# Mutations in a minibinder designed against a C_GCAxxG_C_C family protein

The target was a C_GCAxxG_C_C family protein from Lachnospiraceae.

Target sequence: MKQSLEEKQTLAMEGLATGKNCGQLVLLAYQEELNLPEELLLSLSAGLIEGLGTLEGTCGALIGANLVLAMKNKGNPMVQVEAAHLFQDFVERCGASICKDLRGIGKEKPLCSCEDCIKEAIALLY

Starting binder sequence: SKSETLEILLAAIAAFDKIIESAKAAKKYNKKNKKLKKAYDKKIRDARYLKNFIRYIYRQIKSQ

Folding the sequences together gives this model.
């Protein structure tokens, strides 16, 4: 049975406490659809932390979502269209795509918290 | 299975090639928007990095 959107988002929020990064949490939320071992999903996404370790990179949740799209439907001829829509929708909902911009580095408050970025990425894949 | 996993990883590499080319086109379409152009530059760079890492993982599994 497929998990609901809310179940996927809840599991991701619980996973934050375990030290997993934003990209890992998005991939694990879709583990049932991907039908791949947890250990492999964690390995593929291990580097998606904090804008690829620099804050200057793309949000790890957004990149993780692209990885879900890439693996979800083997040979999907529309994957680039789906990824383009995902990017556009994420920026519209969250305010940016770059990690430091989302976090509001050098400003009073974030455009989108890490928790909300993860939730929105999961929602856009649903 | 190992074979199924390797097929999925190859498909993901091919998907990232398509995603990268689409992002290059989107960057060009939005060339007057400095913030969005920068965002697409980062997307392209980061997608290339992840693609290469997927290829690395593929090779590690295949060699087992």
């Amino acid at each position: 049975m497929k998990q609901s959107l809310e179940e996927k988002q809840t599991l991701a929020m619980e996973g934050l406490a375990t030290g997993k990064n934003c990209g890992q949490l998005v991939l694990l939320a879709y583990q049932e659809e991907l039908n791949l071992p947890e250990e492999l999903l964690l390995s593929l996404s291990a580097g998606l932390i904090e804008g690829l370790g620099t804050l200057e990179g793309t949000c790890g949740a957004l990149i993780g979502a692209n990885l879900v799209l890439a693996m979800k439907n083997k040979g999907n001829p529309m994957v680039q269209v789906e990824a383009a829509h995902l990017f556009q929708d994420f920026v519209e909902r969250c305010g940016a795509s770059i990690c430091k911009d989302l976090r509001g580095i050098g400003k009073e408050k974030p455009l989108c918290s890490c928790e909300d970025c993860i939730k929105e990425a999961i929602a856009l894949l649903y | 299975s190992k074979s199924e996993t390797l097929e999925i990883l190859l498909a993901a590499i091919a998907a990232f090639d398509k995603i990268i080319e689409s992002a290059k086109a989107a960057k060009k379409y939005n060339k007057k928007n400095k913030k969005l152009k920068k965002a697409y530059d980062k997307k392209i760079r980061d997608a290339r990095y992840l693609k290469n890492f997927i290829r690395y993982i593929y090779r590690q599994i295949k060699s087992q």

All structures and changes in binding described here were computed, and none was measured.

(1) The first candidate carried p.Ile19Ala+p.Ala25Ile+p.Lys43His. In binder helix 1, Ile19 had rested on target Ala83 and Ala25 had no stable partner; in helix 2, Lys43 had lain against target Phe87. The candidate scored far below the starting design and was dropped. His43 kept the Phe87 contact, but Ala19 only grazed Ala83, Ile25 hardly reached target Gln80, and binder Glu7 lost its salt bridge to target Lys74. Lost hydrophobic packing at position 19 was a plausible cause, though not isolated.

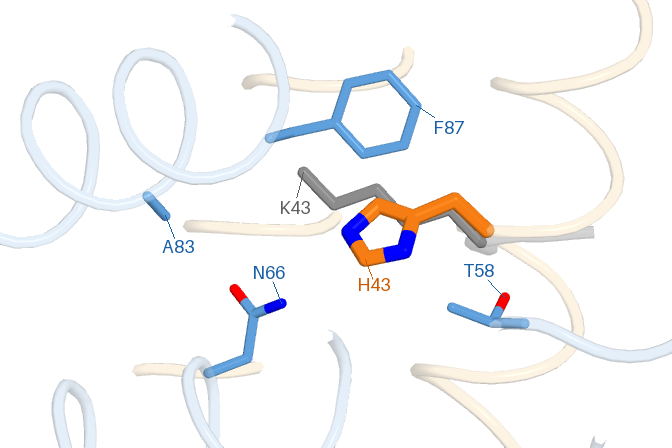
Binder p.Lys43His near target Thr58, Asn66, Ala83 and Phe87, with the old side chain gray, the new one orange and target residues blue. These views use one predicted model apiece and draw its polar contacts as dashes; the text counts only contacts that most of the models share.

(2) The mutations p.Leu9Trp+p.Lys43Phe replaced a helix 1 leucine that touched target Leu44 and the lysine beside target Phe87. They were predicted to weaken binding greatly and were discarded. Trp9 spread over target Leu40, Ser43 and Leu44, and Phe43 over Thr58, Ile63, Asn66 and Phe87. However, the binder shifted, and helix 1 lost contacts with target Ala70, Met71 and Lys74. One or both rings may have been too bulky for the original fit.

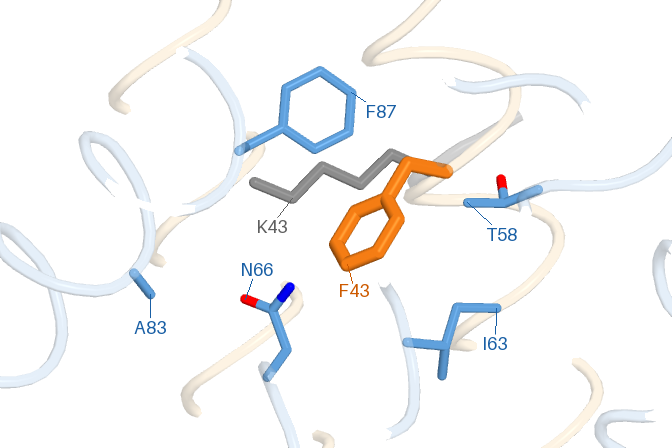
Binder p.Lys43Phe with target Thr58, Ile63, Asn66 and Phe87.

(3) The single mutation p.Ile8Thr altered a helix 1 residue lying against target Leu36 and Met71. It came out ahead in the prediction and became the best design so far. Thr8 kept Met71 and touched Lys74 in place of Leu36. A smaller side chain with a hydroxyl may have suited this boundary between a nonpolar patch and a charged residue.

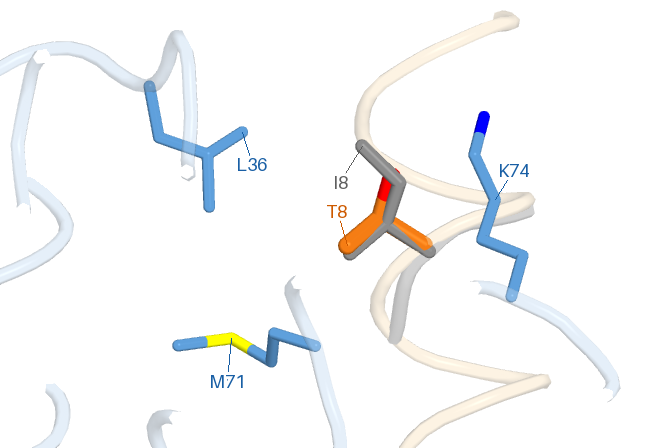
Binder p.Ile8Thr with target Leu36, Met71 and Lys74.

(4) Next, p.Leu9Gly+p.Ala12Pro changed the helix 1 residues facing target Leu44 and Ala70, respectively. This candidate was predicted to bind far worse than the best design so far and was not kept. It could not be placed reliably on the target. Glycine removes the side chain and proline interrupts helical hydrogen bonding, so the pair probably destabilized helix 1.

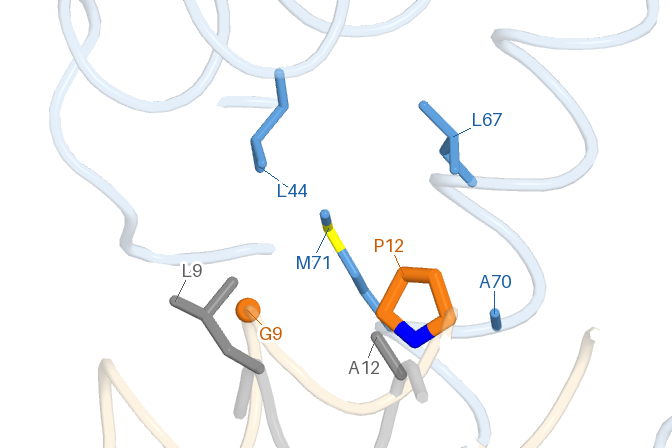
Binder p.Ala12Pro and p.Leu9Gly with target Leu44, Leu67, Ala70 and Met71.

(5) In p.Ala12Ser+p.Lys18Ala+p.Ile57Val, the original helix 1 residues had touched target Ala70 (Ala12) and Val79 and Gln80 (Lys18), while Ile57 in helix 2 had met target Leu44. The candidate scored far below the best design so far and was rejected. Again the binding mode was uncertain, leaving no contacts to interpret. A hydroxyl pressed against Ala70 might have been costly, alone or together with the two shortened side chains.

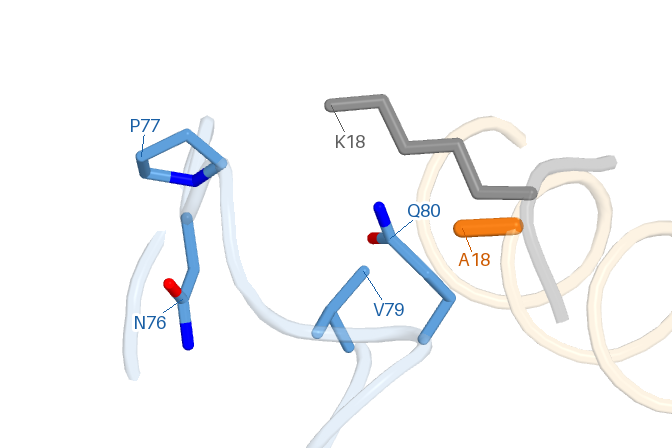
Binder p.Lys18Ala, laid onto the earlier design's pose, with target Asn76, Pro77, Val79 and Gln80.

(6) With p.Ile19Met, a flexible side chain replaced the branched one on target Ala83. Predicted binding was about unchanged, and Ile19 was retained. Met19 reached target Asn66 and Ala70 as well as Ala83. The wider reach may have been offset by the cost of ordering a more mobile side chain.

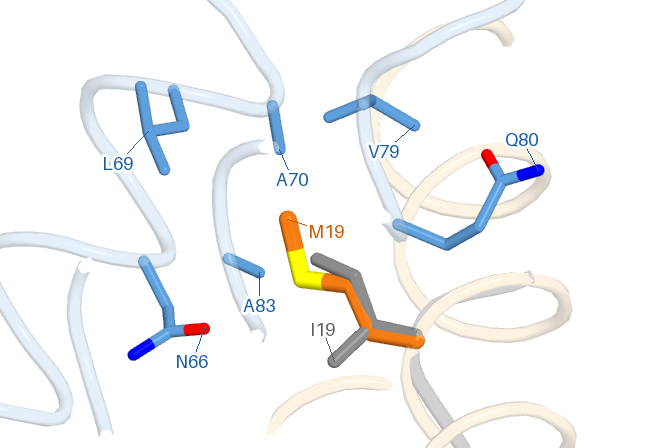
Binder p.Ile19Met with target Asn66, Ala70, Val79 and Ala83.

(7) The pair p.Ser22Ala+p.Lys43His changed a helix 1 serine beside target Gln80 and the helix 2 lysine on target Phe87. It was predicted to strengthen binding, and both mutations were carried forward. Ala22 touched target Gln80 and Ala84, His43 stayed on Phe87, and binder Ile19 gained target Asn66. Alanine favors helices and histidine can pack against an aromatic ring, so either could have helped. The presence of His43 here suggested that the other mutations had caused the loss in candidate 1.

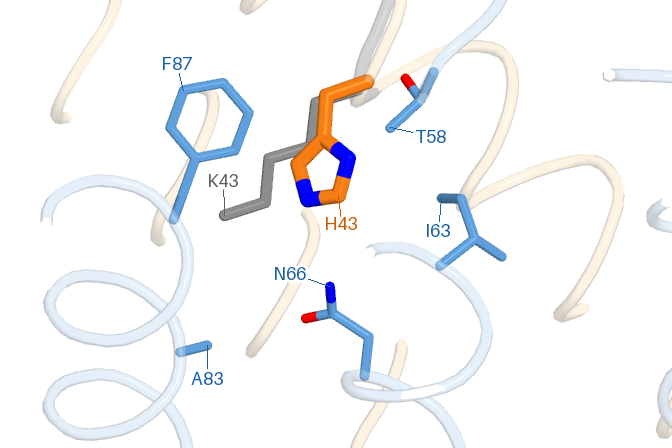
Binder p.Lys43His with target Thr58, Ile63, Asn66 and Phe87.

(8) The mutation p.Leu36Met affected a residue in binder helix 2 with no persistent target contact. The candidate scored level with the best design so far and was set aside. Met36 reached target Val91, a contact probably too peripheral to matter.

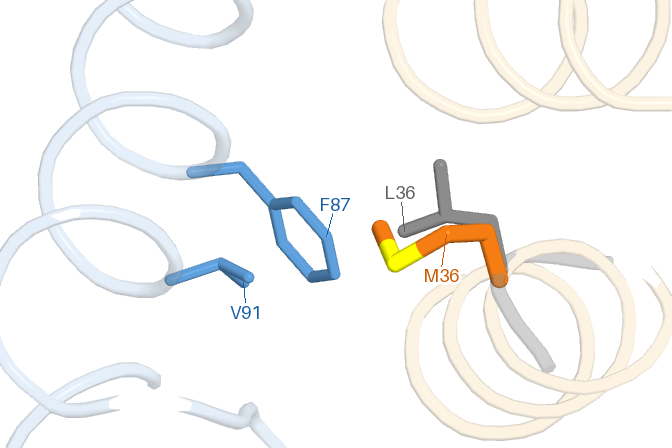
Binder p.Leu36Met with target Phe87 and Val91.

(9) In helix 2, p.Tyr40Leu+p.Ile57Phe replaced the residues resting on target Phe87 and Leu44, respectively. The prediction showed no clear difference, so neither was adopted. The new leucine still met Phe87, and Phe57 covered target Leu40, Ser43 and Leu44, while binder Leu9 lost Leu44. The ring may simply have taken over surface that the binder already covered.

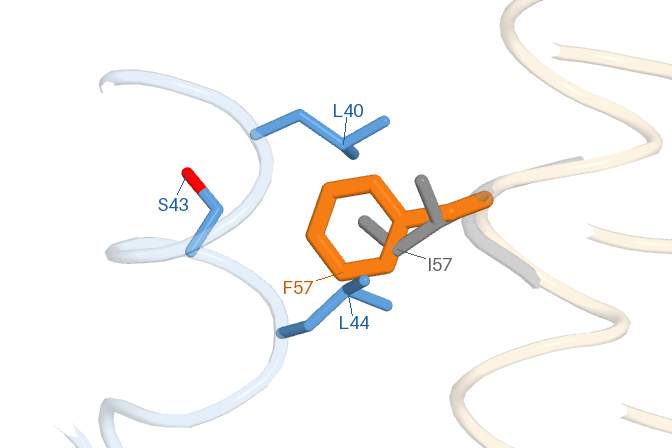
Binder p.Ile57Phe with target Leu40, Ser43 and Leu44.

(10) This candidate combined p.Thr5Trp+p.Thr8Ile+p.Glu21Gln in helix 1. Thr5 had grazed target Leu36 and Leu40, and Glu21 had grazed Gln80; Thr8 had touched target Met71 and, in the current model, hydrogen-bonded to Lys74. It came out even with the best design so far and was not pursued. Trp5 lay on target Leu36 and Pro37, Ile8 met Asn35, Leu36 and Met71, and Gln21 remained marginal. Packing by tryptophan may have compensated for undoing the earlier threonine mutation.

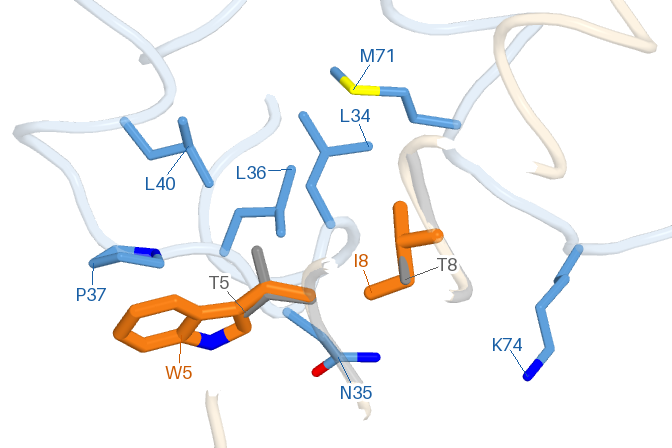
Binder p.Thr8Ile and p.Thr5Trp with target Asn35, Leu36, Pro37, Met71 and Lys74.

(11) The set p.Lys42Thr+p.Ala47Leu+p.Leu50Thr lay in helix 2. Lys42 had touched target Glu56 and Ile98, Ala47 had scarcely reached Ile63, and Leu50 had rested on Leu67. This candidate scored above the best design so far and replaced it. Thr42 met target Gly57 and Ile98, Leu47 packed against Ile63 and Asn66, Thr50 touched Ile63 and Leu67, and binder His43 gained target Leu62. Leucine plausibly filled space beside Ile63 while the smaller Thr50 made room, but no mutation was tested alone.

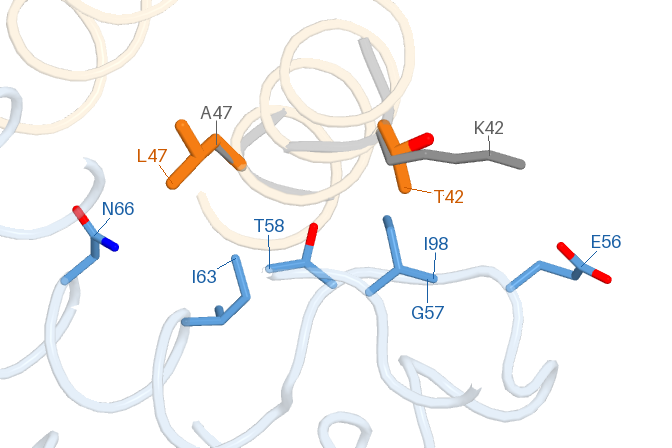
Binder p.Lys42Thr and p.Ala47Leu with target Glu56, Gly57, Ile63, Asn66 and Ile98.

(12) In helix 1, p.Ala12Gly+p.Ile19Met changed the alanine on target Ala70 and the isoleucine now on target Val79 and Ala83. The candidate was predicted to bind about equally well and was not kept. Gly12 only brushed target Ala70 and Met71, Met19 added Asn66, and binder His43 formed a hydrogen bond to Asn66. Position 12 apparently tolerated losing its methyl group, unless the new contacts masked a cost.

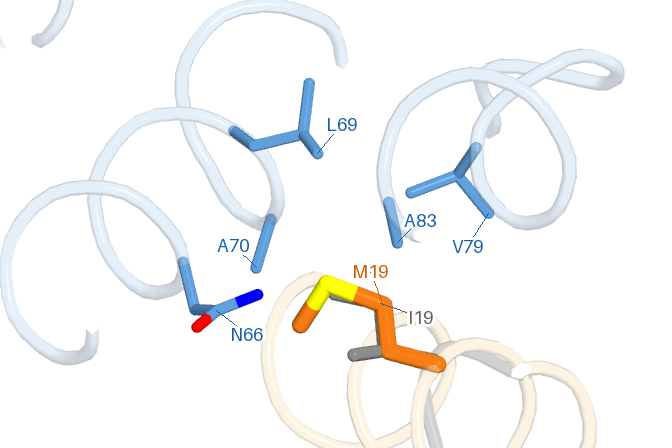
Binder p.Ile19Met with target Asn66, Ala70, Val79 and Ala83.

(13) The combination p.Ile19Met+p.Thr42Lys+p.Phe53Val altered the residues on target Val79 and Ala83 (Ile19), Gly57 and Ile98 (Thr42), and Leu44 (Phe53, helix 2). It scored much the same as the best design so far, which stood. Met19 extended to target Asn66, Leu69 and Ala70, Lys42 touched only Ile98, and Val53 kept Leu44, which binder Ile54 now also met. That lysine could return without evident cost hinted that positions 47 and 50 mattered more in candidate 11.

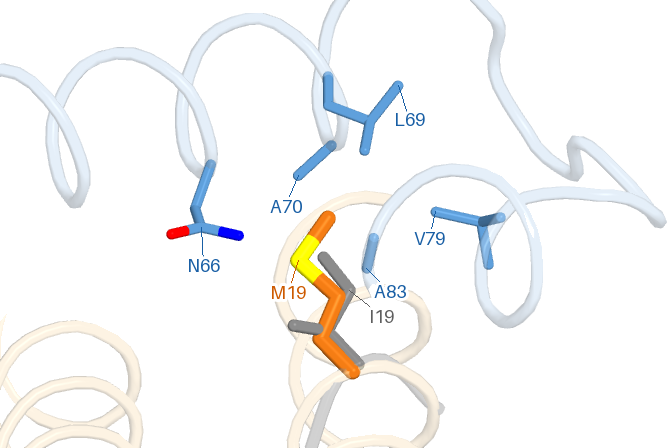
Binder p.Ile19Met with target Asn66, Leu69, Ala70, Val79 and Ala83.

(14) Both residues changed by p.Phe53Tyr+p.Ile57Thr had contacted target Leu44 from helix 2. The pair was predicted neither to strengthen nor to weaken binding appreciably and was left out. Tyr53 and Thr57 both stayed on Leu44, suggesting that this patch was exposed enough to accept hydroxyl groups.

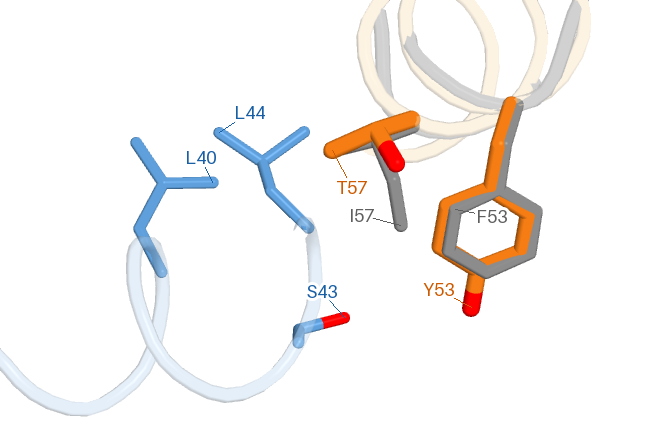
Binder p.Ile57Thr and p.Phe53Tyr with target Leu40, Ser43 and Leu44.

(15) With p.Lys18Ala+p.Tyr40Leu, the lysine along target Val79 and Gln80 and the tyrosine on target Phe87 were shortened. The candidate came out neither ahead nor behind in the prediction and was not adopted. Ala18 kept only Gln80, the leucine kept Phe87, and binder Ala22 gained target Ala83 and Ala84. Lys18 thus seemed dispensable here, making its removal an unlikely sole cause of the result in candidate 5.

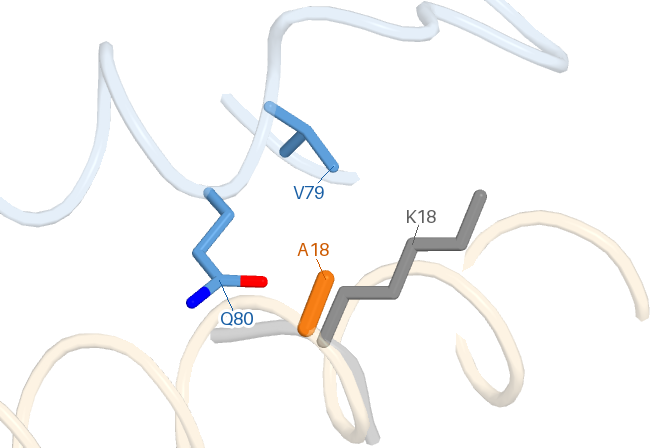
Binder p.Lys18Ala with target Val79 and Gln80.

(16) In p.Glu4Ile+p.Lys18Gln, both in helix 1, the glutamate had only skimmed target Lys74 and the lysine had touched target Val79 and Gln80. Predicted binding hardly moved, and the best design so far was retained. Ile4 found no lasting partner. Gln18 kept the lysine's contacts and hydrogen-bonded to Gln80, while binder Thr8 lost its bond to Lys74. These polar contacts may have offset each other or contributed little, since they competed with water.

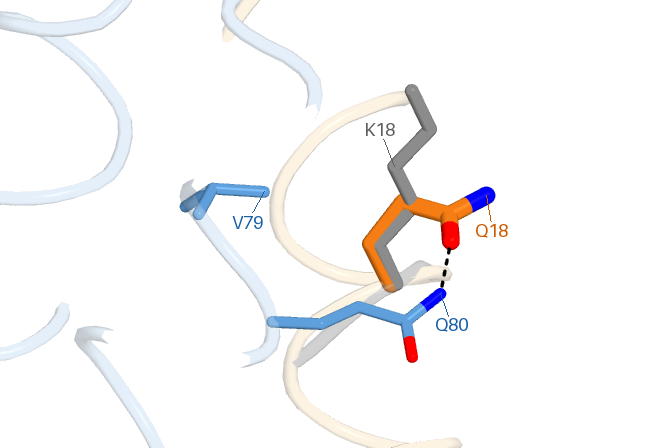
Binder p.Lys18Gln with target Val79 and Gln80.

(17) The pair p.Tyr40Leu+p.Asp46Asn changed the tyrosine on target Phe87 and a helix 2 aspartate that touched target Leu52 and Thr58, hydrogen-bonding to the backbone and side chain of Thr58. It scored on a par with the best design so far and was not taken up. The leucine again met Phe87, and Asn46 preserved the Leu52 contact and the hydrogen bonds. Hydrogen-bonding geometry therefore appeared more important than negative charge at position 46.

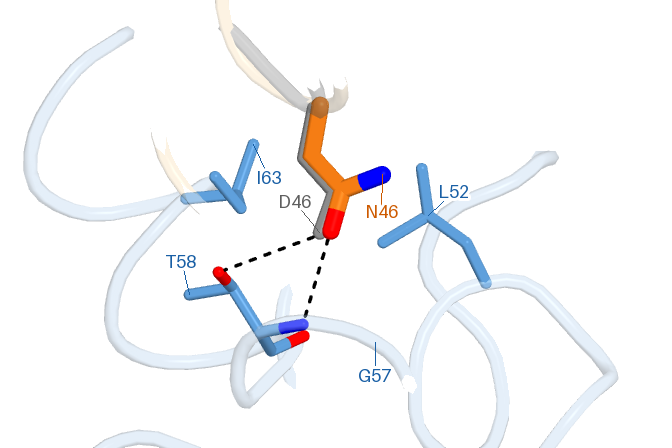
Binder p.Asp46Asn with target Leu52, Gly57, Thr58 and Ile63.

The best design overall was candidate 11, carrying p.Ile8Thr+p.Ser22Ala+p.Lys42Thr+p.Lys43His+p.Ala47Leu+p.Leu50Thr. It was predicted to bind far better than the starting design, with a confidently modelled interface.

Final binder sequence: SKSETLETLLAAIAAFDKIIEAAKAAKKYNKKNKKLKKAYDTHIRDLRYTKNFIRYIYRQIKSQ

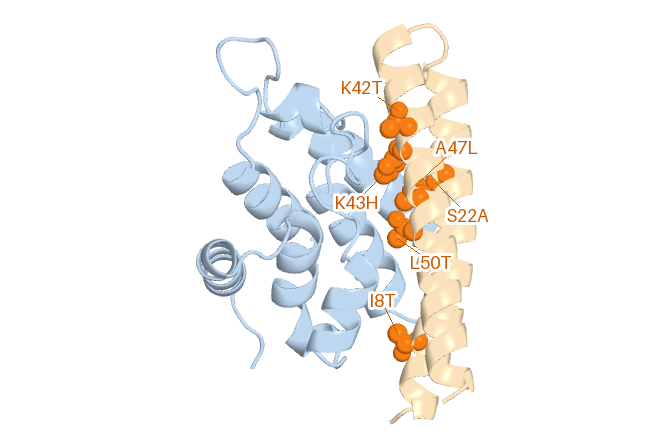
The final complex, with the target pale blue, the binder pale orange and side chains that differ from the start shown as orange spheres.

The predictions favored two helices laid over the target's largely nonpolar surface. In binder helix 1, this meant threonine at 8 beside target Met71 and Lys74, leucine at 9 on Leu44, a very small residue at 12 against Ala70, isoleucine or methionine at 19 on Ala83, and alanine at 22 beside Gln80. Binder Phe16, on target Asn66, Leu67 and Ala70, was never varied.

In helix 2, the predictions favored histidine at 43 on target Phe87, aspartate or asparagine at 46 bonding to Thr58, and leucine at 47 with threonine at 50 over Ile63, Asn66 and Leu67. The gains at 22, 43, 47 and 50 all arose in combinations. Positions 18, 40, 42, 53 and 57 accepted alternatives, and extra peripheral contacts brought no clear predicted benefit.

The combinations to avoid, according to the predictions, were large aromatic rings at both 9 and 43, glycine at 9 with proline at 12, serine at 12 with shortened residues at 18 and 57, and alanine at 19 with isoleucine at 25.